Side chains at the interface of a minibinder and a hydrogenase maturation protease

A tryptophan is the bulkiest residue of a mostly helical site on the target, a hydrogenase maturation protease from Clostridia. The site also holds leucines, isoleucines, an arginine and several polar loop residues. Nothing here comes from a binding experiment, and every structure and outcome is predicted.

Target sequence: MEVLMIYNDLIDDIKSADYVLFGLGKEIYSSDDTEIYDNLKKLFASMEHVNYFIVSTDKAGTIRNCGLNERRIVCPVNENNAEEEEKQWDFYNKWLSSSLAKKLVIVELGEDFSNPNVIRWPFERIVMINQKAKMYRVHSTFYQIPKEIGDRACAFEMNGAQFIKELVKCC

Starting binder sequence: SSEALKQAIQKALLYIVNHFDEVAENAKTVNEKLSNYEGELKDEDFKEDVRAMQKFISALEEAAAQ

The predicted pose of the binder on its target:
Amino acid sequence: MEVLMIYNDLIDDIKSADYVLFGLGKEIYSSDDTEIYDNLKKLFASMEHVNYFIVSTDKAGTIRNCGLNERRIVCPVNENNAEEEEKQWDFYNKWLSSSLAKKLVIVELGEDFSNPNVIRWPFERIVMINQKAKMYRVHSTFYQIPKEIGDRACAFEMNGAQFIKELVKCC
Amino acid sequence: SSEALKQAIQKALLYIVNHFDEVAENAKTVNEKLSNYEGELKDEDFKEDVRAMQKFISALEEAAAQ
Repeated sequence: MEVLMIYNDLIDDIKSADYVLFGLGKEIYSSDDTEIYDNLKKLFASMEHVNYFIVSTDKAGTIRNCGLNERRIVCPVNENNAEEEEKQWDFYNKWLSSSLAKKLVIVELGEDFSNPNVIRWPFERIVMINQKAKMYRVHSTFYQIPKEIGDRACAFEMNGAQFIKELVKCC
Repeated sequence: SSEALKQAIQKALLYIVNHFDEVAENAKTVNEKLSNYEGELKDEDFKEDVRAMQKFISALEEAAAQ
């Protein structure tokens, strides 16, 4: 019962948000789960009317080749297409700045400290500033929340790819 | 204008989020600008977020003074 409520709470938050920001880290792009990209595709297909953006720390930018809406993706460390990612980074920042004073839901999945200036630390700063922001942080090991945002963040000690697999069952 | 003020505050958000080291080096000047923006704002939701920016930067100033 409690586990089902957590996924439903996240889905309800996403559906009622003005902006939804996803951060996809190493537990996603290095997953051994052969269904991970199919599960991502299912998840975002259920969010057609959701104003979302995806930030990925994948240097290979593989997520761009899995049938998602590429216009809502930025991989700022993608070595294969840096010029396009720079343009997407500018678009992402315009989108993010528009979320100020609005209801923003952040979903951080499987990100660690290997490149913390892309997702980990910026997302914490967003929650510190936007008083209507709420964050869901999912990681098998690095799930801990800073005290400064503890009242507006939820931690899940769980692998990010497994979390996505379970979340799509609730869509 | 109200739109120019909103854009300045949005730029401050991006500055804090993406250029933290530069903010930490210039914290006093950034906080002075934010104080002026808060004083001109009428929208309470924007005021709350500007005050949160100021609190965050003030904590940086205190840490640097030690």

The binder has 66 residues, and every residue numbered above that belongs to the target. Each variant is compared with the parent sequence, meaning the best design so far.

F56L changes binder Phe56, which lies in helix 3 against target Arg125 and Met128. Is this variant modelled as a weaker or stronger partner for the target?

Prediction: Much stronger, it appears, and F56L enters the parent sequence. Leu56 keeps both neighbours and adds Ile129, which binder Asp49 now also touches. The smaller side chain may let helix 3 settle closer in this particular sequence.

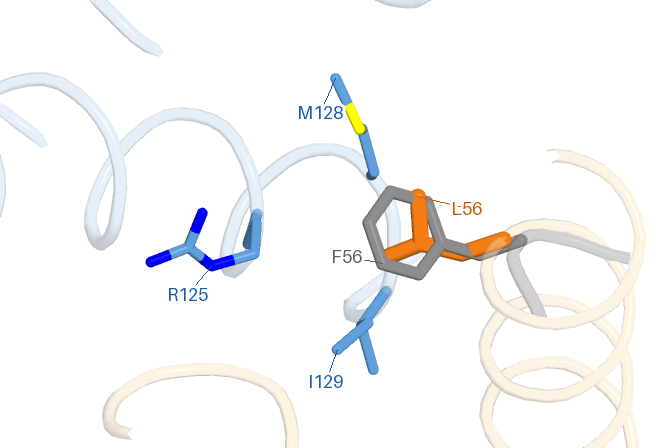
F56L beside target Arg125, Met128 and Ile129, with the old side chain gray, the new one orange and target residues blue. Dashes in these pictures mark polar contacts in a single prediction; the text counts only contacts that most of the models share.

In helix 1, binder Leu14 rests on target Asn93, Leu96 and Ser97. True or false: L14M would boost the binder's predicted affinity.

Prediction: False; affinity drops sharply, and the swap is discarded. Met14 loses Asn93, and binder Ile16 comes away from Ile129. A long, unbranched side chain may fit poorly beside Asn93, although the contact changes are small for so large an effect.

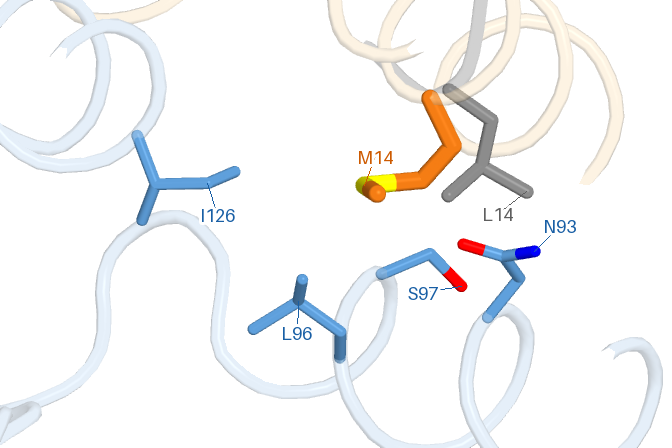
L14M with target Asn93, Leu96, Ser97 and Ile126.

Also in helix 1, binder Leu13 touches target Leu100 and Ile129, while Asn18 hydrogen-bonds to Asn93. Is L13F with N18F expected to be affinity-enhancing or affinity-reducing?

Prediction: Expected to be enhancing, and both swaps are carried forward. Phe13 keeps the old contacts and adds Leu96, Ser97 and Ile126. Phe18 trades the hydrogen bond for a place against Trp89, Tyr92, Leu96 and Pro122. Both rings probably bury more nonpolar surface, but their shares of the gain cannot be separated.

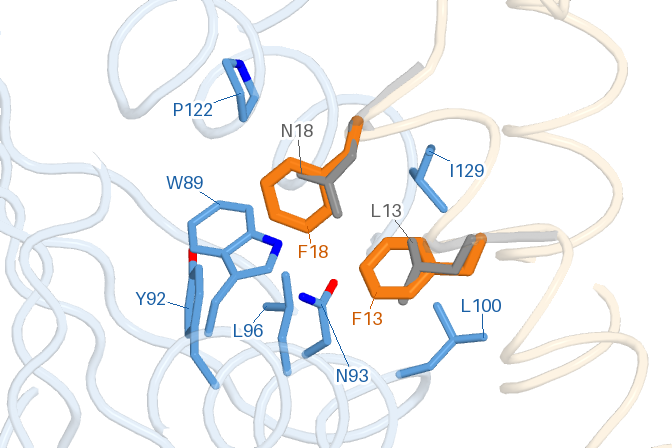
L13F and N18F among target Trp89, Tyr92, Leu96, Leu100, Pro122 and Ile129.

F18I removes the binder ring that meets target Trp89, Tyr92, Leu96 and Pro122. Does it strengthen or weaken the modelled complex?

Prediction: Weakens it greatly, so Phe18 stays. The binder can no longer be placed reliably on the target. Since isoleucine is also hydrophobic, this patch seems to need the reach and flat face of a ring.

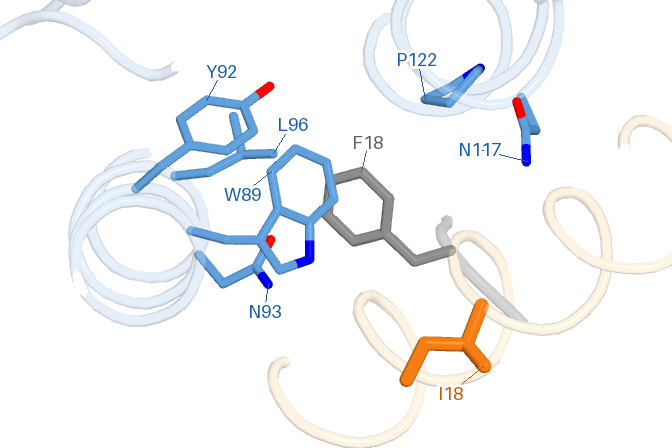
F18I facing target Trp89, Tyr92, Leu96 and Pro122.

I16A shortens binder Ile16, which touches target Ile129, and F18D replaces the ring beside Trp89 and Tyr92 with an acid. Plainly, does the pair help or harm predicted binding?

Prediction: Harms it badly, and neither swap is kept. Asp18 only grazes Trp89, Asn93 and Pro122, while Ala16 leaves Ile129 and makes a backbone hydrogen bond to Arg125. Binder Ala52 gains Gln131, but Met53 loses Leu100. A charge at the nonpolar patch is a likely cost, though I16A may contribute.

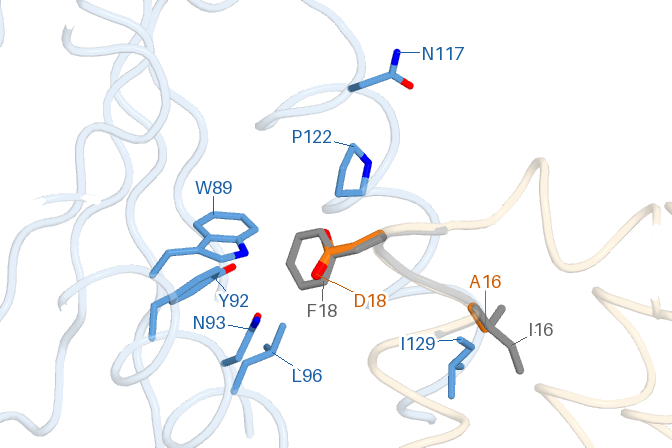
F18D and I16A with target Trp89, Tyr92, Asn93, Pro122 and Ile129.

In the parent sequence, Leu14 now contacts target Asn93 and Ser97, and Leu56 contacts Met128 and Ile129. Is the variant with L14E and L56D a weaker or stronger predicted partner?

Prediction: Far weaker, it appears, and both leucines remain. No trustworthy arrangement of the complex emerges. Burying acids means stripping water from them, which plausibly costs more than these surfaces repay.

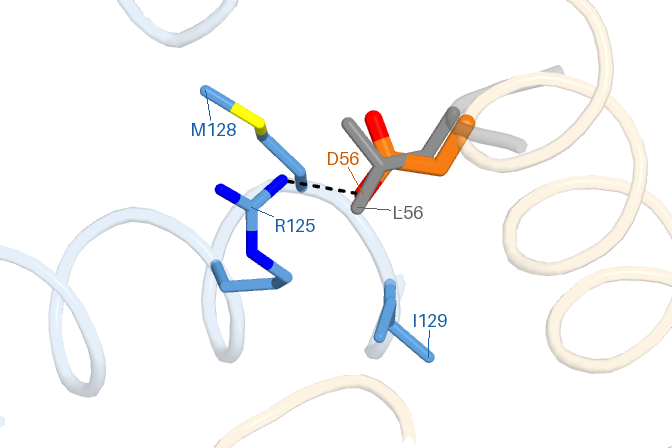
L56D near target Arg125, Met128 and Ile129.

The next variant combines F13I, L14K, E48K and D49N. Binder Phe13 sits among target Leu96, Leu100, Ile126 and Ile129, with Leu14 on Asn93 and Ser97. In helix 3, Glu48 brushes Gln131, while Asp49 hydrogen-bonds to the backbone of Ala101 and Gln131. True or false: these swaps would raise computed affinity.

Prediction: False; affinity falls steeply, and the parent sequence stands. The binder's position is too uncertain to read contacts from. Lost ring packing, added positive charge and altered hydrogen bonding could each be responsible.

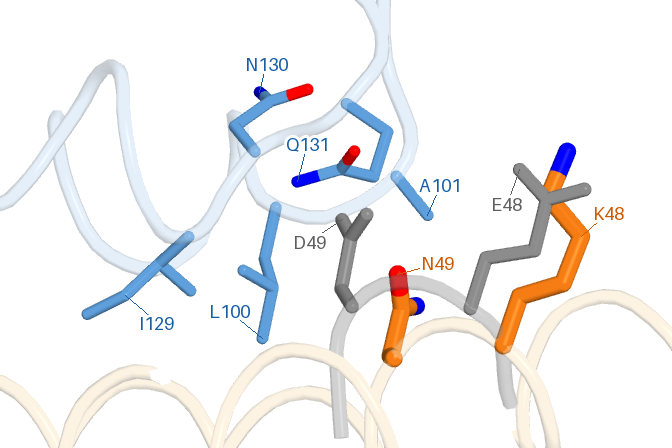
D49N and E48K, overlaid on the parent sequence's pose, near target Ala101, Asn130 and Gln131.

Binder Leu14 touches target Asn93 and Ser97, and Ile16 touches Ile129. Val17 lies against Pro122 and Ile126, and Asp45 in helix 3 forms a salt bridge with Lys132. Are L14T, I16M, V17A and D45V together expected to enhance or reduce affinity?

Prediction: Expected to reduce it greatly, so all are dropped. Thr14 meets Leu96 and Ser97, and Met16 only skims the target. Ala17 retains just the backbone hydrogen bond to Arg125, Val45 touches Ala101 with no salt bridge, and binder Asp49 loses Ile129 and Asn130. Losses along both helices probably add up.

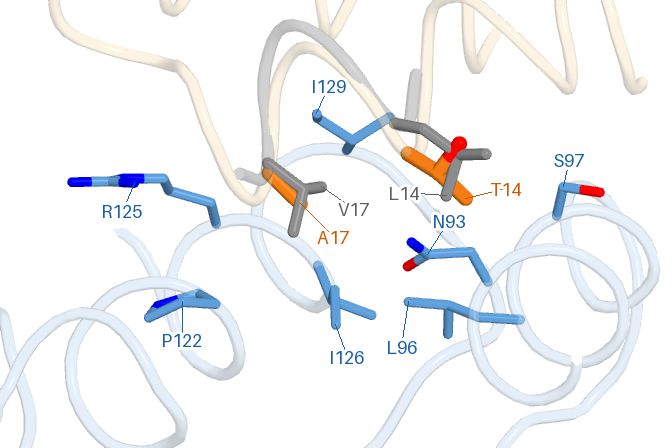
V17A and L14T with target Asn93, Ser97, Pro122, Arg125 and Ile126.

Q10L and D49I replace binder side chains that hydrogen-bond to the target's backbone, Gln10 of helix 1 at Ser97 and Asp49 at Ala101 and Gln131. Do they strengthen or weaken the predicted complex?

Prediction: They weaken it severely and are not retained. Leu10 touches Ser97 and Leu100, and Ile49 touches Leu100, Ala101 and Ile129, but the hydrogen bonds vanish. Binder Asp45, Met53 and Leu56 also lose some packing. Nonpolar contact seems a poor substitute where backbone groups need polar partners.

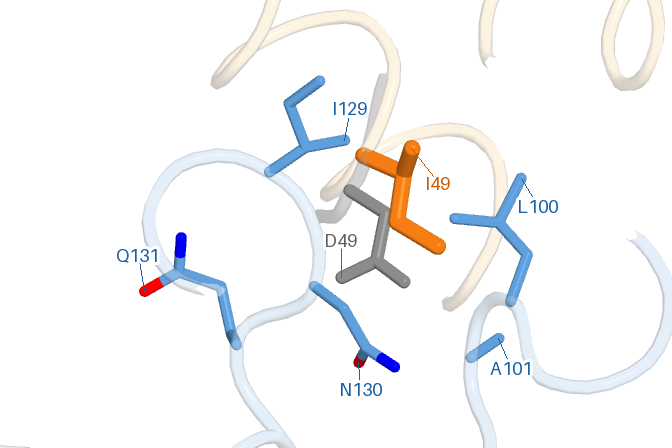
D49I beside target Leu100, Ala101, Ile129 and Gln131.

In helix 3, binder Phe46 covers target Leu100 and Ala101, and Leu56 meets Met128 and Ile129. Put simply, do F46I and L56V help or harm modelled binding?

Prediction: Neither, really, and the parent sequence is unchanged. Ile46 keeps only Ala101, Val56 keeps only Met128, and binder Asp49 loses Leu100. Both positions apparently tolerate a smaller hydrophobic side chain.

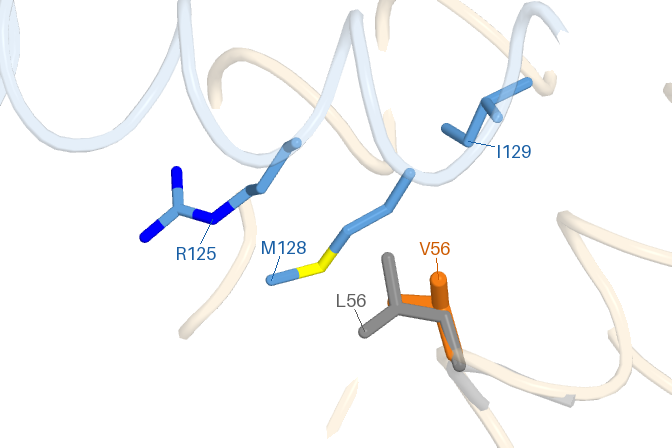
L56V with target Arg125, Met128 and Ile129.

Binder Phe20 in helix 2 leans on target Arg125, Asp45 pairs with Lys132, Phe46 covers Leu100 and Ala101, and Leu56 meets Met128 and Ile129. Does combining F20P, D45K, F46L and L56F give a weaker or stronger computed partner?

Prediction: Apparently neither, so the set is not adopted. Pro20 and Leu46 keep the old contacts, while Lys45 touches Ala101 and brings a like charge close to Lys132. Phe56 reaches Arg125, Met128 and Ile129. The contacts do not explain why undoing F56L and losing the salt bridge costs nothing overall; the other swaps may compensate.

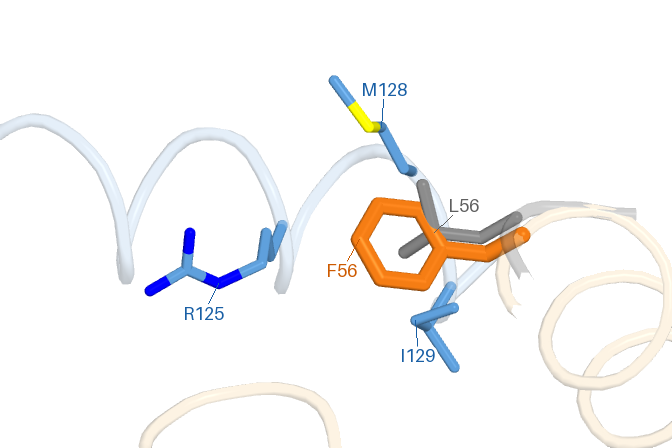
L56F against target Arg125, Met128 and Ile129.

F18Y adds a hydroxyl to the binder ring beside target Trp89 and Tyr92. It comes with E48I, D49Q and A52R, where Glu48 brushes Gln131, Asp49 bonds to the loop backbone and Ala52 touches Ile129. True or false: this set would boost predicted affinity.

Prediction: False; affinity goes far down, and nothing is kept. Tyr18 hydrogen-bonds to Asn93 but leaves Tyr92 and Leu96. Ile48 touches Gln131, and Gln49 bonds to it but loses the backbone bonds. Arg52 bonds to the backbone of Met128 and Ile129, yet approaches the positive charge of target Arg152. The new hydrogen bonds seemingly cannot offset these drawbacks.

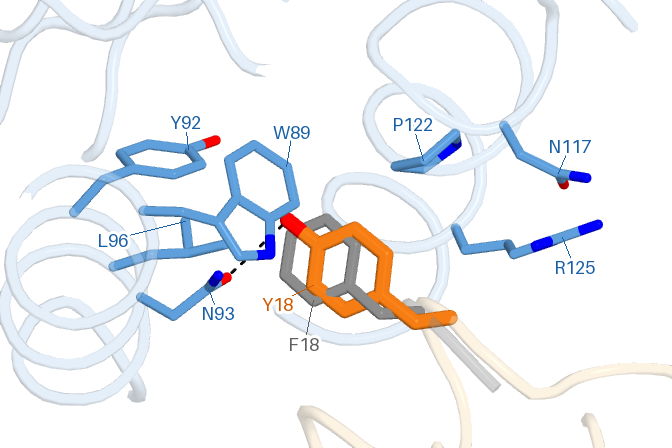
F18Y among target Trp89, Tyr92, Asn93, Leu96 and Pro122.

F46L alone replaces the binder ring lying over target Leu100 and Ala101. Is it expected to be affinity-enhancing or affinity-reducing?

Prediction: Expected to be neither, and the parent sequence stays as it is. Leu46 touches the same residues, which suggests that this loop has no particular need for an aromatic partner.

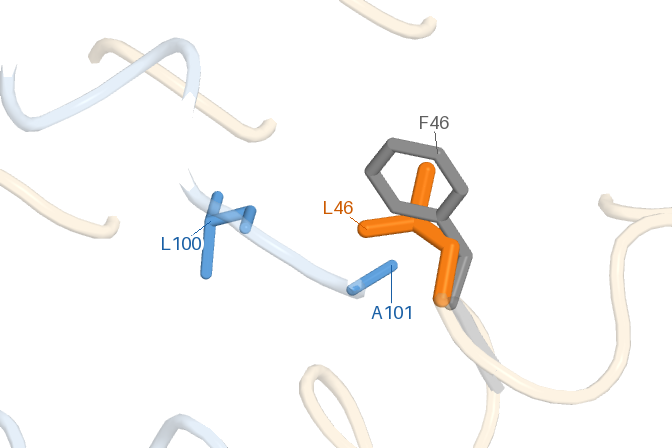
F46L over target Leu100 and Ala101.

Binder Leu14 contacts target Asn93 and Ser97, and Val17 contacts Pro122 and Ile126. In helix 3, Met53 spans Leu100 and Ile129, and Leu56 spans Met128 and Ile129. Do L14Q, V17W, M53I and L56V strengthen or weaken the computed complex?

Prediction: They weaken it greatly and are set aside. The binder finds no dependable placement. Tryptophan may be too large for the space valine fills, but this variant cannot single out one swap.

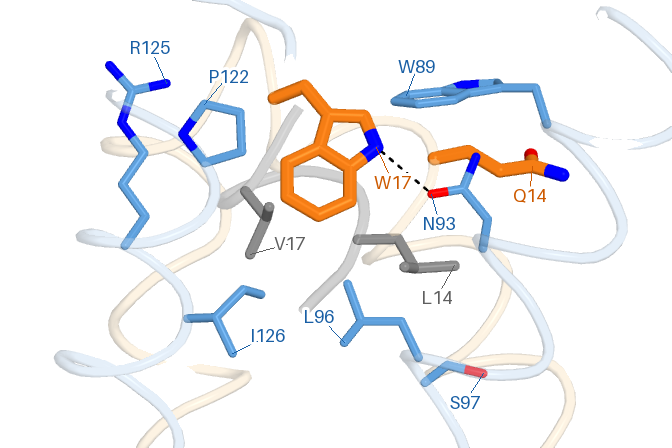
V17W and L14Q near target Asn93, Ser97, Pro122 and Ile126.

F13P replaces the binder ring nestled among target Leu96, Ser97, Leu100, Ile126 and Ile129, while L56F enlarges the residue on Met128 and Ile129. In plain terms, does the pair help or harm predicted binding?

Prediction: Harms it severely, leaving the parent sequence in place. No convincing bound structure results. Proline probably disturbs helix 1 as well as removing the ring, and Phe56 may add to the loss.

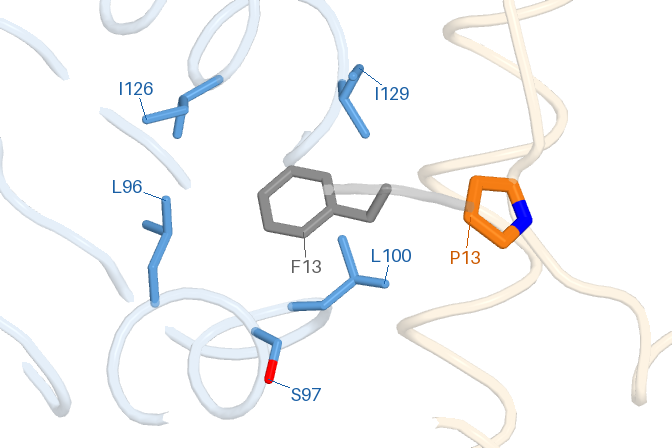
F13P, overlaid on the parent sequence's pose, with target Leu96, Ser97, Leu100, Ile126 and Ile129.

Binder Phe20 touches target Arg125, Phe46 covers Leu100 and Ala101, Glu48 brushes Gln131, and Ile57 in helix 3 has no lasting contact with the target. Is the variant with F20P, F46L, E48A and I57V modelled as a weaker or stronger partner?

Prediction: Stronger, it appears, and all four swaps join the parent sequence. The contacts do not explain the gain, since they are unchanged at these positions and binder Gln10 even loses its hydrogen bond to Ser97. An effect on the binder's own fold is possible. F46L alone is neutral, so the gain probably involves the other swaps.

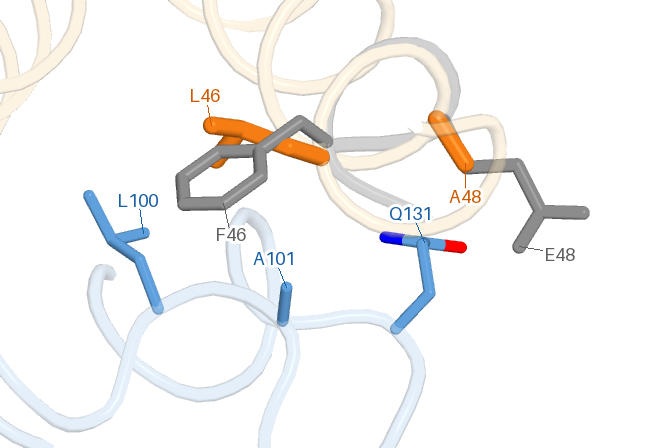
F46L and E48A beside target Leu100, Ala101 and Gln131.

Binder Phe13 occupies the hydrophobic surface around target Leu100, Phe18 meets Trp89, Tyr92, Leu96 and Pro122, Leu46 covers Leu100 and Ala101, and Asp49 bonds to the loop backbone. True or false: F13W, F18M, L46W and D49L would increase expected affinity.

Prediction: False; affinity declines sharply, and the swaps are rejected. Both tryptophans keep their predecessors' contacts without adding any. Met18 reaches only Trp89, and Leu49 touches Leu100 and Ala101 without hydrogen bonds. Positions 18 and 49 are therefore the likelier sources of the loss.

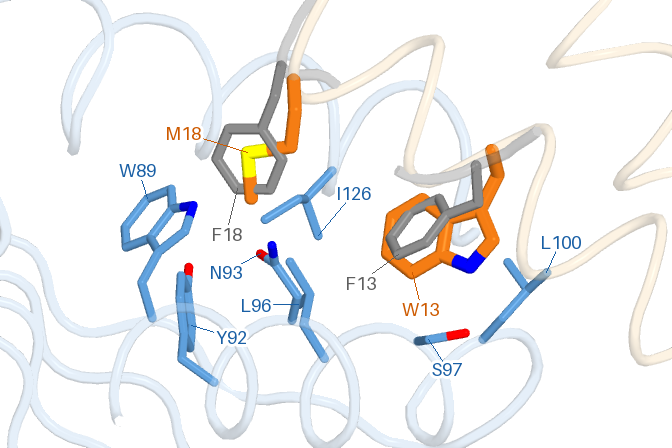
F13W and F18M with target Trp89, Tyr92, Leu96, Leu100 and Ile126.

Binder Leu14 rests on target Asn93 and Ser97, and Ala52 on Ile129. Is L14T with A52Y expected to enhance or reduce affinity?

Prediction: Expected to do neither, and the pair is not carried forward. Thr14 holds Asn93 alone, while Tyr52 keeps Ile129 and adds Gln131. Binder Phe18 gains Asn93, but Ile16 loses Ile129 and Leu56 loses Met128. Small gains and losses may cancel.

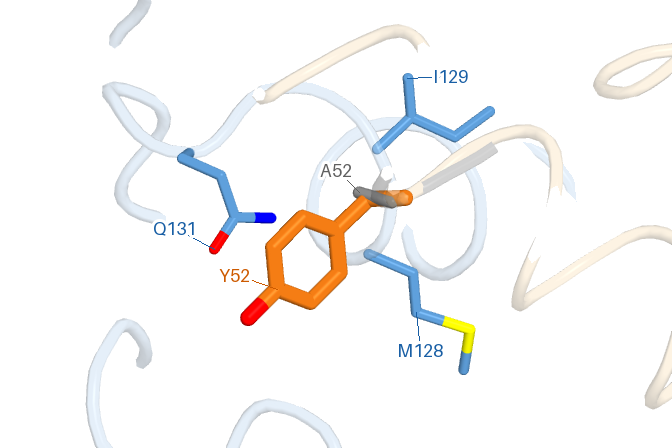
A52Y next to target Met128, Ile129 and Gln131.

The best design overall carries L13F, N18F, F20P, F46L, E48A, F56L and I57V. It is predicted to bind far better than the start, with a confidently modelled interface.

Final binder sequence: SSEALKQAIQKAFLYIVFHPDEVAENAKTVNEKLSNYEGELKDEDLKADVRAMQKLVSALEEAAAQ

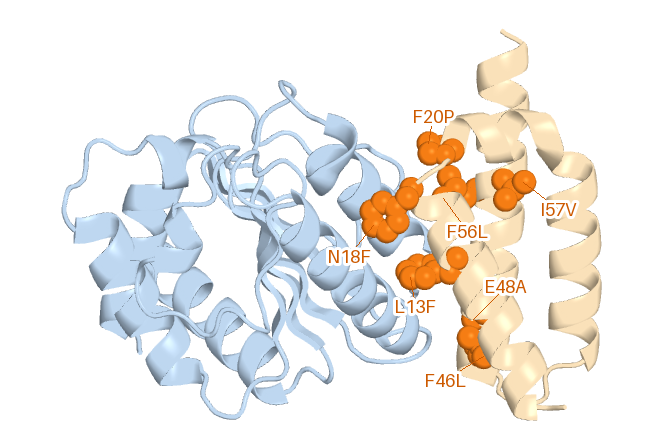
The whole final complex, with the target pale blue, the binder pale orange and side chains that differ from the start as orange spheres.

The predictions favor a binder whose helix 1 presents two phenylalanines, Phe13 among target Leu96, Leu100, Ile126 and Ile129, and Phe18 against Trp89, Tyr92, Leu96 and Pro122. The evidence is clearest at position 18, where isoleucine alone causes a large predicted loss. Between the rings they favor a compact valine at 17 and leucine over methionine at 14, with threonine tolerated there alongside Tyr52.

On helix 3 they favor Asp49, which bonds to the backbone of target Ala101 and Gln131. Every variant replacing it fares much worse, though always with other swaps present. Around it, medium-sized hydrophobic side chains suit positions 46, 53 and 56, with some latitude at 46 and a context-dependent preference for leucine at 56. Judging from the combined swaps, the things to avoid are charges at 14, 18 or 56, proline at 13, great bulk at 17, and trading the hydrogen bonds of Asp49 for nonpolar contact.